Mutations in a minibinder against a Bacteroidota type 11 methyltransferase

The target is a type 11 methyltransferase from Bacteroidota, and the sequence used here may be one domain of it. Its site is a largely helical surface of hydrophobic side chains among polar and charged ones.

Target sequence: MKTVKIFKTNVRNYKDVANIVTSLLIIYPSYKINFDLADGDNILRIEANQCEIDTDQIMQYMVSIGYSCEGIE

Starting minibinder, 82 residues: SEEDLEIAIRVLREVAQRLEEEAAKRRMSKEELESEFAELLEEALRENASEVDPDLRDEIEDIAKNFVKLVVPRILPAQAAQ

The predicted pose of the binder on its target:
Amino acid sequence: MKTVKIFKTNVRNYKDVANIVTSLLIIYPSYKINFDLADGDNILRIEANQCEIDTDQIMQYMVSIGYSCEGIE
Amino acid sequence: SEEDLEIAIRVLREVAQRLEEEAAKRRMSKEELESEFAELLEEALRENASEVDPDLRDEIEDIAKNFVKLVVPRILPAQAAQ
């Protein structure tokens, strides 16, 4: 079963996107992660197959590095 | 590049693993974990110097500034409960 979580963020540049995605993949190597700045929505999308998404940890991390992060869907 | 990304992931994963191993040996404060992370990162960069040119080293250090904020809270749950 696939689980998907979508977060609205205020991340605005692709260097930060790359660093966030890399950090998450080190800890959660089985997640599929897309971080889309197109259309100005700044959406972090995480998909997990056969495991749960560590939503609280991810939101805590985003806040700790200085970004807003709010779950939608 | 993708090779650079794979190297960065390997280096930072090794640092996180070594920090977890050190934290299993003794109780460490948040500040001690962050300091040990920095020492382990320097060691890992030296061990991989042949694959890590100066630009990639800067990139790894830039990622690491925030990556430590993902790693340390995963180690600290018992210490945060004190």

Binder helix 1 initially rests against target T22 and I26. Helix 3 covers target S23, L24, I27, Y61 and I65 and forms salt bridges with target K15 and D54. All structures and changes in binding described here are predicted, and none is measured. Each step mutates the reference, meaning the best binder so far, and is compared with it.

1. K69→A is predicted to impair binding severely. The helix 3 lysine lies against target S64 and I65 and hydrogen-bonds to the S64 backbone, whereas alanine touches only target Y61. The starting interface appears to rely on these lysine contacts, and the mutation is dropped.

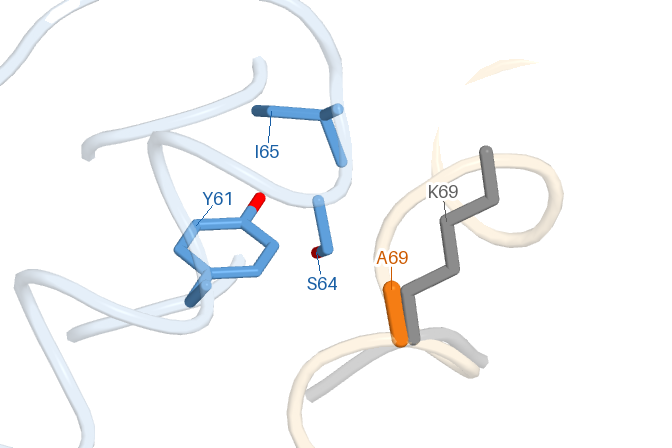
K69→A, with the old side chain in gray, the new one in orange, and target Y61, S64 and I65 in blue. Here and below, any dashes link polar atoms that lie close in one sampled model; the discussion ignores those that don't recur across predictions.

2. With R13→V, the modelled interaction gets much weaker. The arginine reaches from helix 1 to target I26, and the valine variant cannot be placed reliably on the target. A short, branched side chain may lack the necessary reach, so R13 stays.

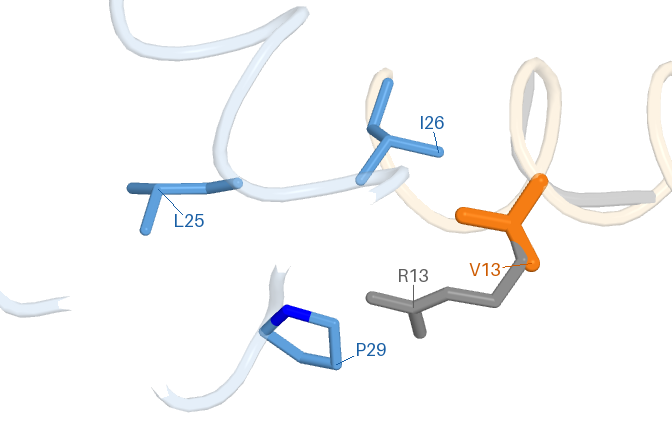
R13→V, laid onto the reference pose, near target L25, I26 and P29.

3. K69→Y + P73→H + R74→L is expected to reduce affinity sharply. In the reference, P73 only grazes target Q57, but R74 contacts target I27 and Q57, hydrogen-bonds to Y28 and pairs with D54. The variant has no dependable binding mode. Replacing K69 and R74 together may remove too much support, though their effects cannot be separated.

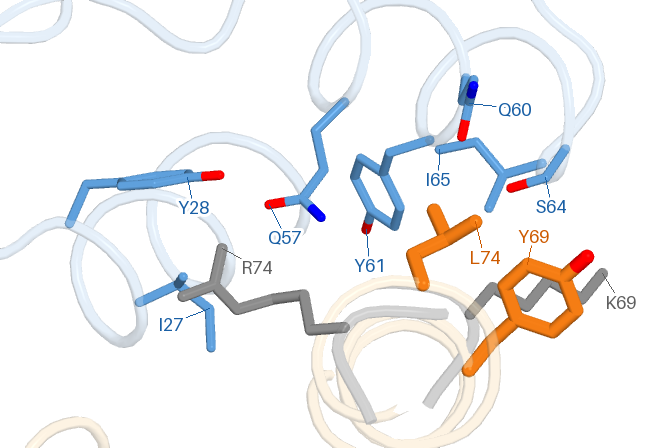
R74→L and K69→Y among target I27, Y28, Q57, Y61, S64 and I65.

4. N66→W + L70→M makes the modelled interaction far weaker. Tryptophan extends the asparagine's contact with target I65 to target D16, N19 and Y67. Methionine keeps most of the leucine's neighbours but exchanges target Q57, including a backbone hydrogen bond, for I65. Binder R13, I63 and K69 lose their packing against target I26, N19 and S64, respectively, suggesting that the pair unsettles the wider interface.

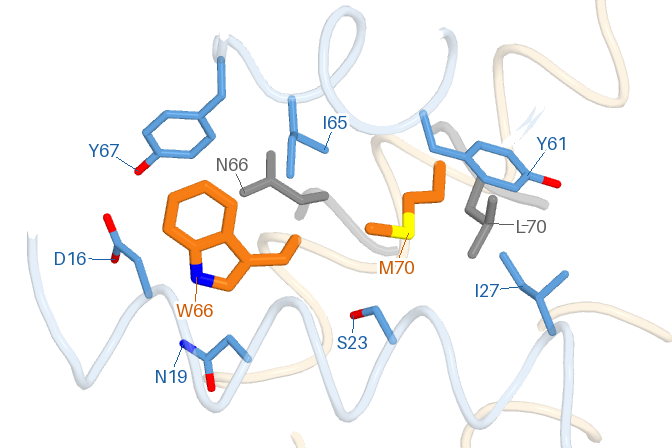
L70→M and N66→W beside target D16, N19, S23, I27, Y61, I65 and Y67.

5. P73→F + R74→N is predicted to impair binding greatly. Phenylalanine meets target Q57 and Q60, while asparagine replaces the arginine's broad network with a hydrogen bond to Q57. Binder L5 and I63 also disengage from target T22 and N19. The ring apparently cannot offset these losses, and the starting design remains the reference.

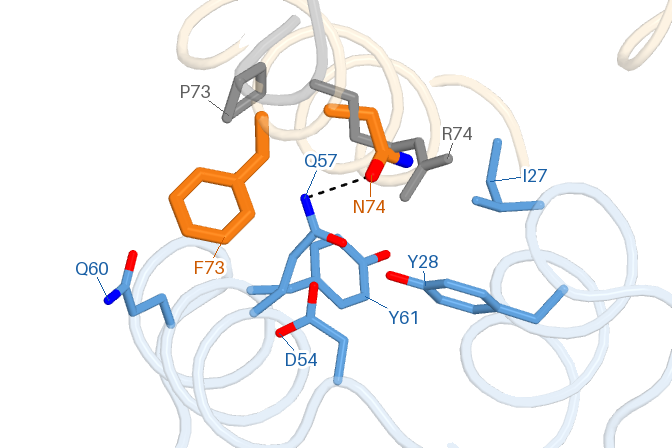
R74→N and P73→F with target I27, Y28, D54, Q57, Q60 and Y61.

6. N66→F is expected to enhance affinity. Where asparagine touches only target I65, phenylalanine also reaches D16, N19 and I20, and its backbone hydrogen-bonds to target Y61. Binder F67 gains a backbone hydrogen bond to target S23, although I63 and K69 lose their packing on target N19 and S64. The ring probably helps by covering nonpolar surface between the target's helices. This variant becomes the reference.

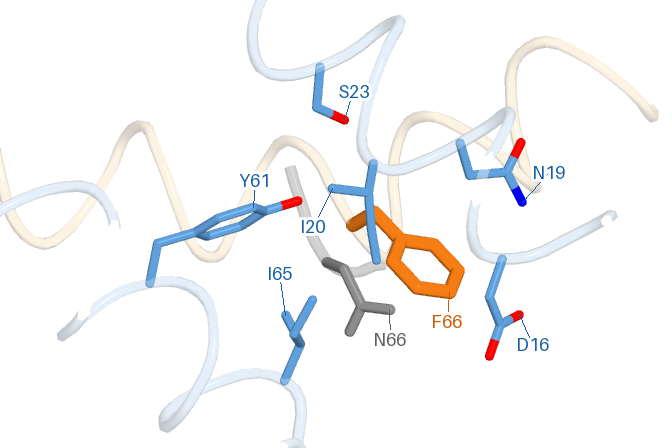
N66→F among target D16, N19, I20, S23, Y61 and I65.

7. The mutations F66→Y + L70→R + R74→I leave the modelled interaction much weaker. No reliable arrangement of the complex emerges. In the reference, binder L70 sits among target L24, I27 and Y61, a hydrophobic setting likely to disfavor a charged arginine, though the other mutations may contribute.

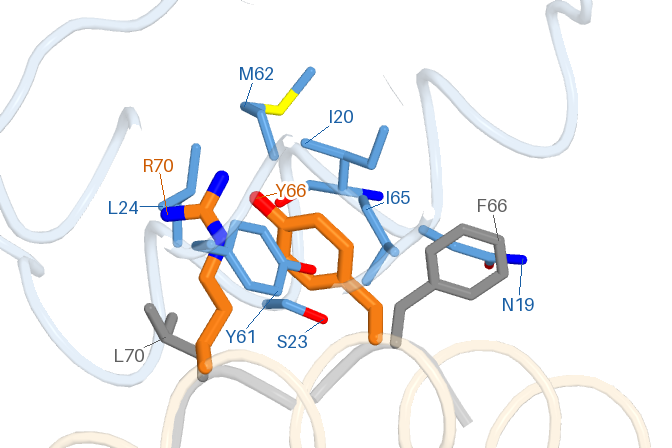
L70→R and F66→Y, laid onto the reference pose, near target I20, S23, L24, Y61 and I65.

8. F66→Y + L70→M + R74→H is also expected to reduce affinity greatly. The binder's placement is uncertain, so no new contacts explain the result. Tyrosine adds a hydroxyl to the packed ring, methionine is more flexible than leucine, and histidine is shorter than arginine and mostly uncharged. Any of these differences could matter.

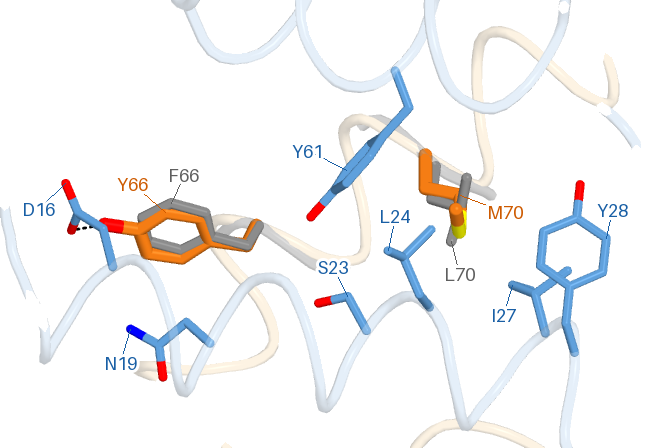
F66→Y and L70→M with target D16, N19, S23, L24, I27, Y28 and Y61.

9. K69→A, now in the presence of F66, leaves the modelled interaction about as strong as before. Here the lysine rests on target Y61 and I65 without its earlier hydrogen bond, and alanine retains the Y61 contact. The contrast with step 1 suggests that F66 makes the lysine less important. The reference keeps K69.

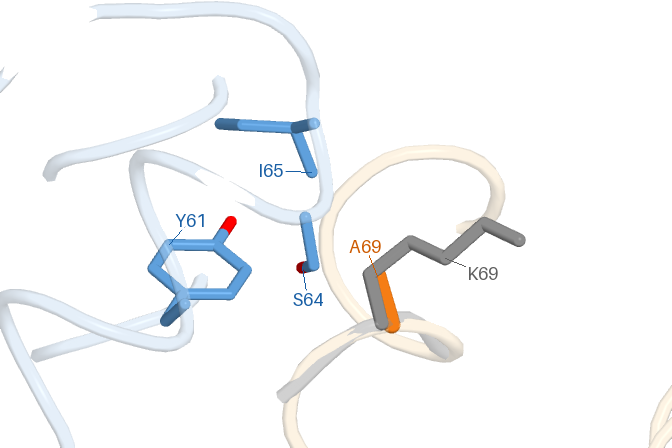
K69→A beside target Y61, S64 and I65.

10. E20→M + F67→L + R74→I is predicted to improve binding. In helix 1, methionine brushes target I27, where glutamate has no stable contact. L67 preserves the phenylalanine's contacts with target S23, I26 and I27, while I74 keeps only Q57 of the arginine's partners. Binder V71 now meets target I27, and R13 gains a hydrogen bond to the target L25 backbone. Smaller side chains on helix 3 may let the binder settle better, but no single mutation can be credited. All three are carried forward.

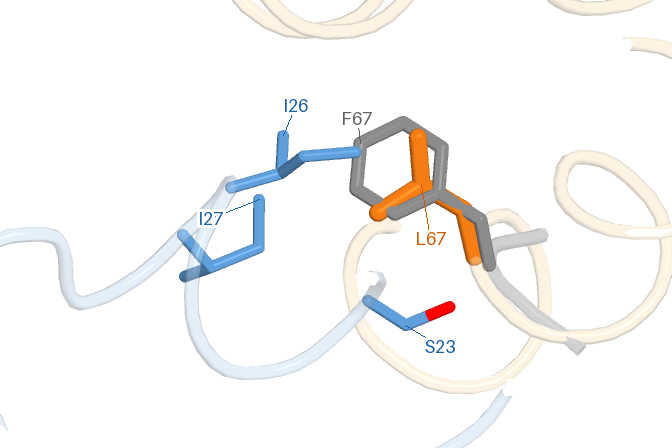
F67→L against target S23, I26 and I27.

11. With R13→I, the modelled interaction becomes far weaker. The arginine lies on target I26 and hydrogen-bonds to the backbone of L25 and I26, which an isoleucine side chain cannot do. As with valine, the variant finds no well-defined position, suggesting that length and hydrogen-bond donors are valuable here.

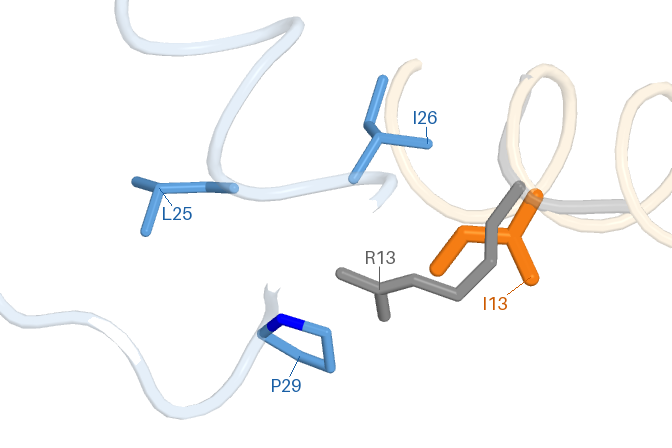
R13→I, laid onto the reference pose, near target L25, I26 and P29.

12. K69→R is expected to leave affinity essentially unchanged. Arginine keeps the lysine's contacts with target Y61 and I65 and adds a hydrogen bond to the S64 backbone. The lack of benefit fits step 9, in which this position also matters little alongside F66. The mutation is not retained.

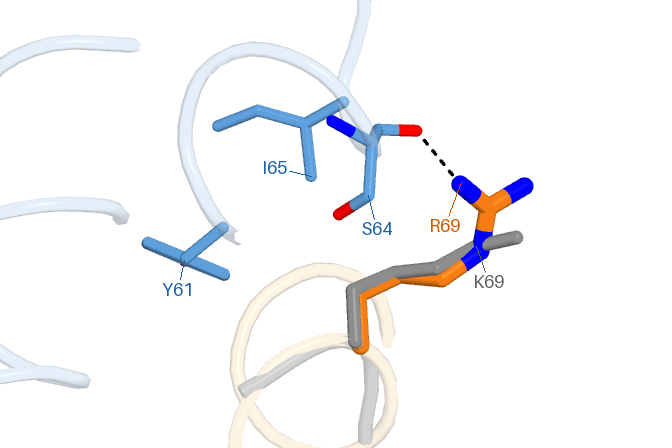
K69→R beside target Y61, S64 and I65.

13. E21→R + F66→N + P73→L is predicted to impair binding heavily. Binder position 21 has no lasting target contact before or after. N66 keeps target Y61 and I65 but gives up D16, N19 and I20, and binder V71 leaves target I27. Meanwhile, L73 reaches target Q60 and Y61, and binder E59 pairs with target K15. Given step 6, removal of the ring is the likeliest cause.

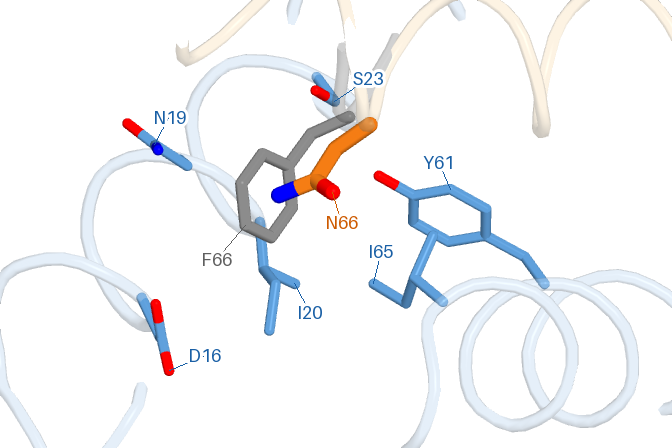
F66→N among target D16, N19, I20, S23, Y61 and I65.

14. D62→A + I63→E + L70→S is expected to reduce affinity steeply. In the reference, D62 lightly touches target K15 and N19, I63 rests on target T22, and L70 nestles among target S23, L24, I27, Y28 and Y61. The variant lacks a trustworthy pose, plausibly because polar side chains replace two hydrophobic ones on the binding face.

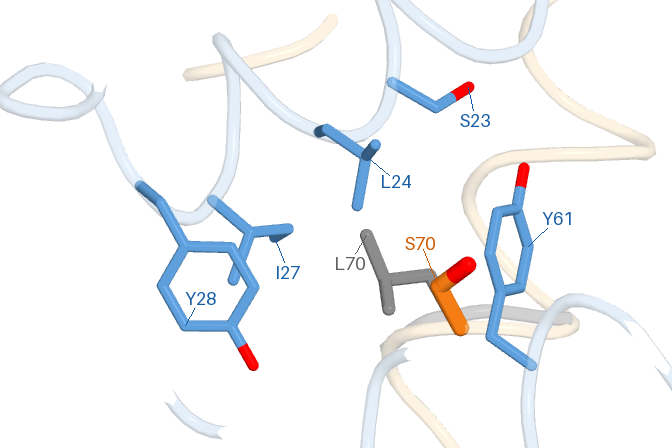
L70→S, laid onto the reference pose, near target S23, L24, I27, Y28 and Y61.

15. After F66→H + L67→S, the modelled interaction gets much weaker, and the binder's position is unresolved. Both replacements are smaller and more polar, so they probably cover less of target I20 and I65 on one side and I26 and I27 on the other.

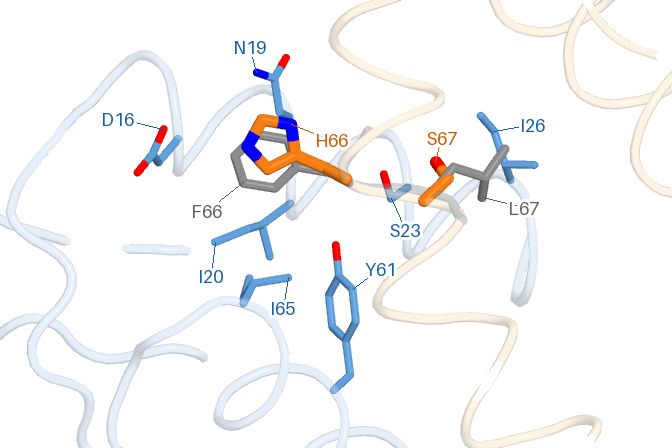
L67→S and F66→H, laid onto the reference pose, near target I20, S23, I26, Y61 and I65.

16. L12→F + L70→W is predicted to impair binding severely. In the reference, L12 meets target I26 from helix 1, and L70 occupies the middle of the site. The aromatic replacements may be too bulky, but without a reliable pose, crowding remains an inference.

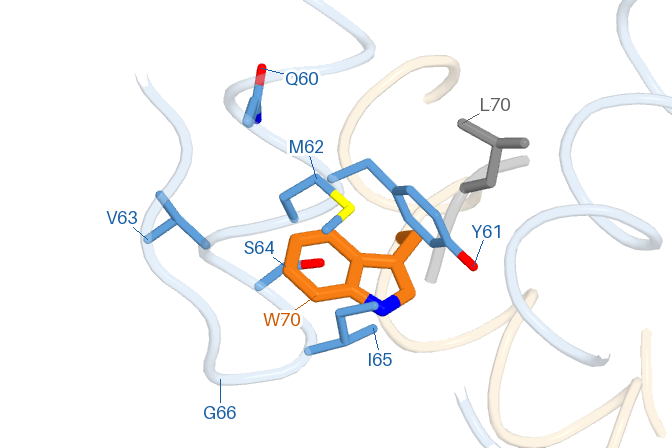
L70→W, laid onto the reference pose, near target Q60, Y61, S64 and I65.

17. L5→W + L67→H + L70→I is expected to reduce affinity greatly. Binder L5 only skims target T22, whereas L67 and L70 are central, and the variant cannot be positioned with confidence. Histidine's polarity may suit target I26 and I27 poorly, and isoleucine's different branching may disturb the fit, but neither effect is isolated.

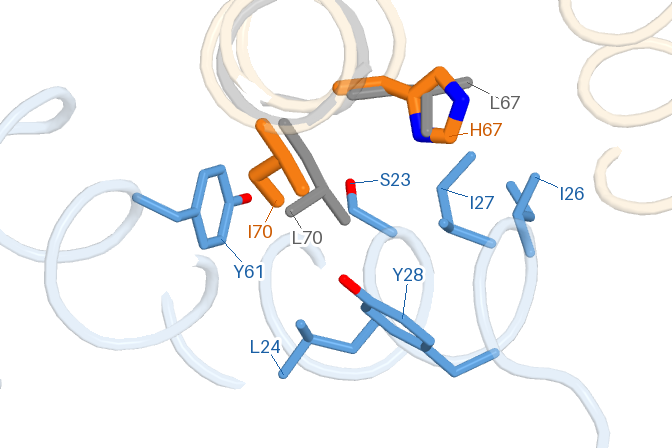
L67→H and L70→I, laid onto the reference pose, near target S23, L24, I26, I27 and Y61.

18. With P73→L + P77→R, the modelled interaction gets stronger. P73 scarcely reaches target Q57, and P77 has no persistent contact. Leucine now lies against target Q57, Q60 and Y61, while arginine forms a salt bridge with D54, contacts D56 and Q57, and hydrogen-bonds to Q57. Replacing the prolines may also steady helix 3. The gain belongs to the pair, and both are kept.

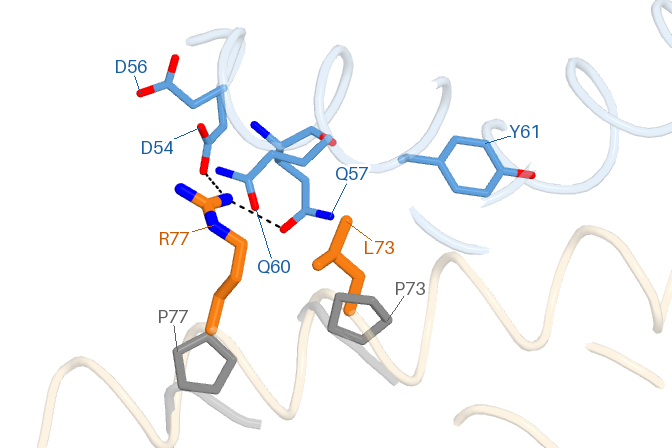
P77→R and P73→L with target D54, D56, Q57, Q60 and Y61.

The best design is that of step 18, which carries E20→M + N66→F + F67→L + P73→L + R74→I + P77→R. It is predicted to bind far more strongly than the starting design, and its interface is modelled with confidence.

Final sequence: SEEDLEIAIRVLREVAQRLMEEAAKRRMSKEELESEFAELLEEALRENASEVDPDLRDEIEDIAKFLVKLVVLIILRAQAAQ

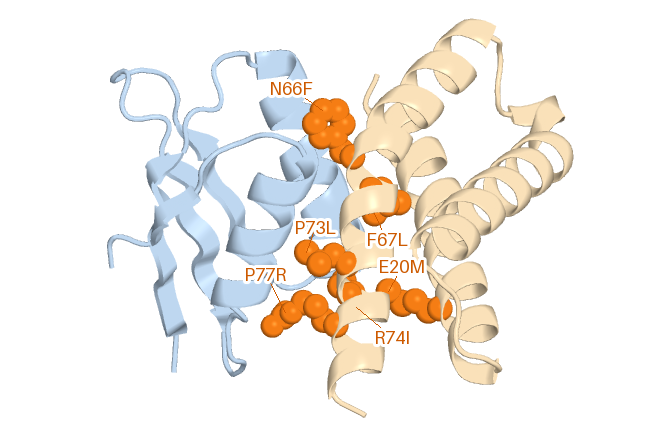
The whole final complex, with the target in pale blue, the binder in pale orange, and side chains that differ from the start as orange spheres.

Against this target, the predictions favor a hydrophobic face on binder helix 3. Phenylalanine at 66, the only gain traced to a single mutation, spans target I20 and I65. Leucines at 67 and 70, supported by V71, cover target L24, I26, I27 and Y61. On helix 1, I9 and L12 meet target I26, and position 13 favors arginine, which can hydrogen-bond to the target backbone. L73 and R77 together extend the interface over target Q57, Q60 and D54, while binder D62 pairs with target K15 at the other end. Position 69 tolerates alanine or arginine once F66 is present, and 74 accepts isoleucine alongside M20 and L67.

The predictions disfavor short, branched side chains at binder position 13 and, on the evidence of combined mutations, polar replacements at 66 and 67. Every variant that replaces L70 is also predicted to bind much more weakly. Each carries other mutations too, but leucine remains the best-supported choice there.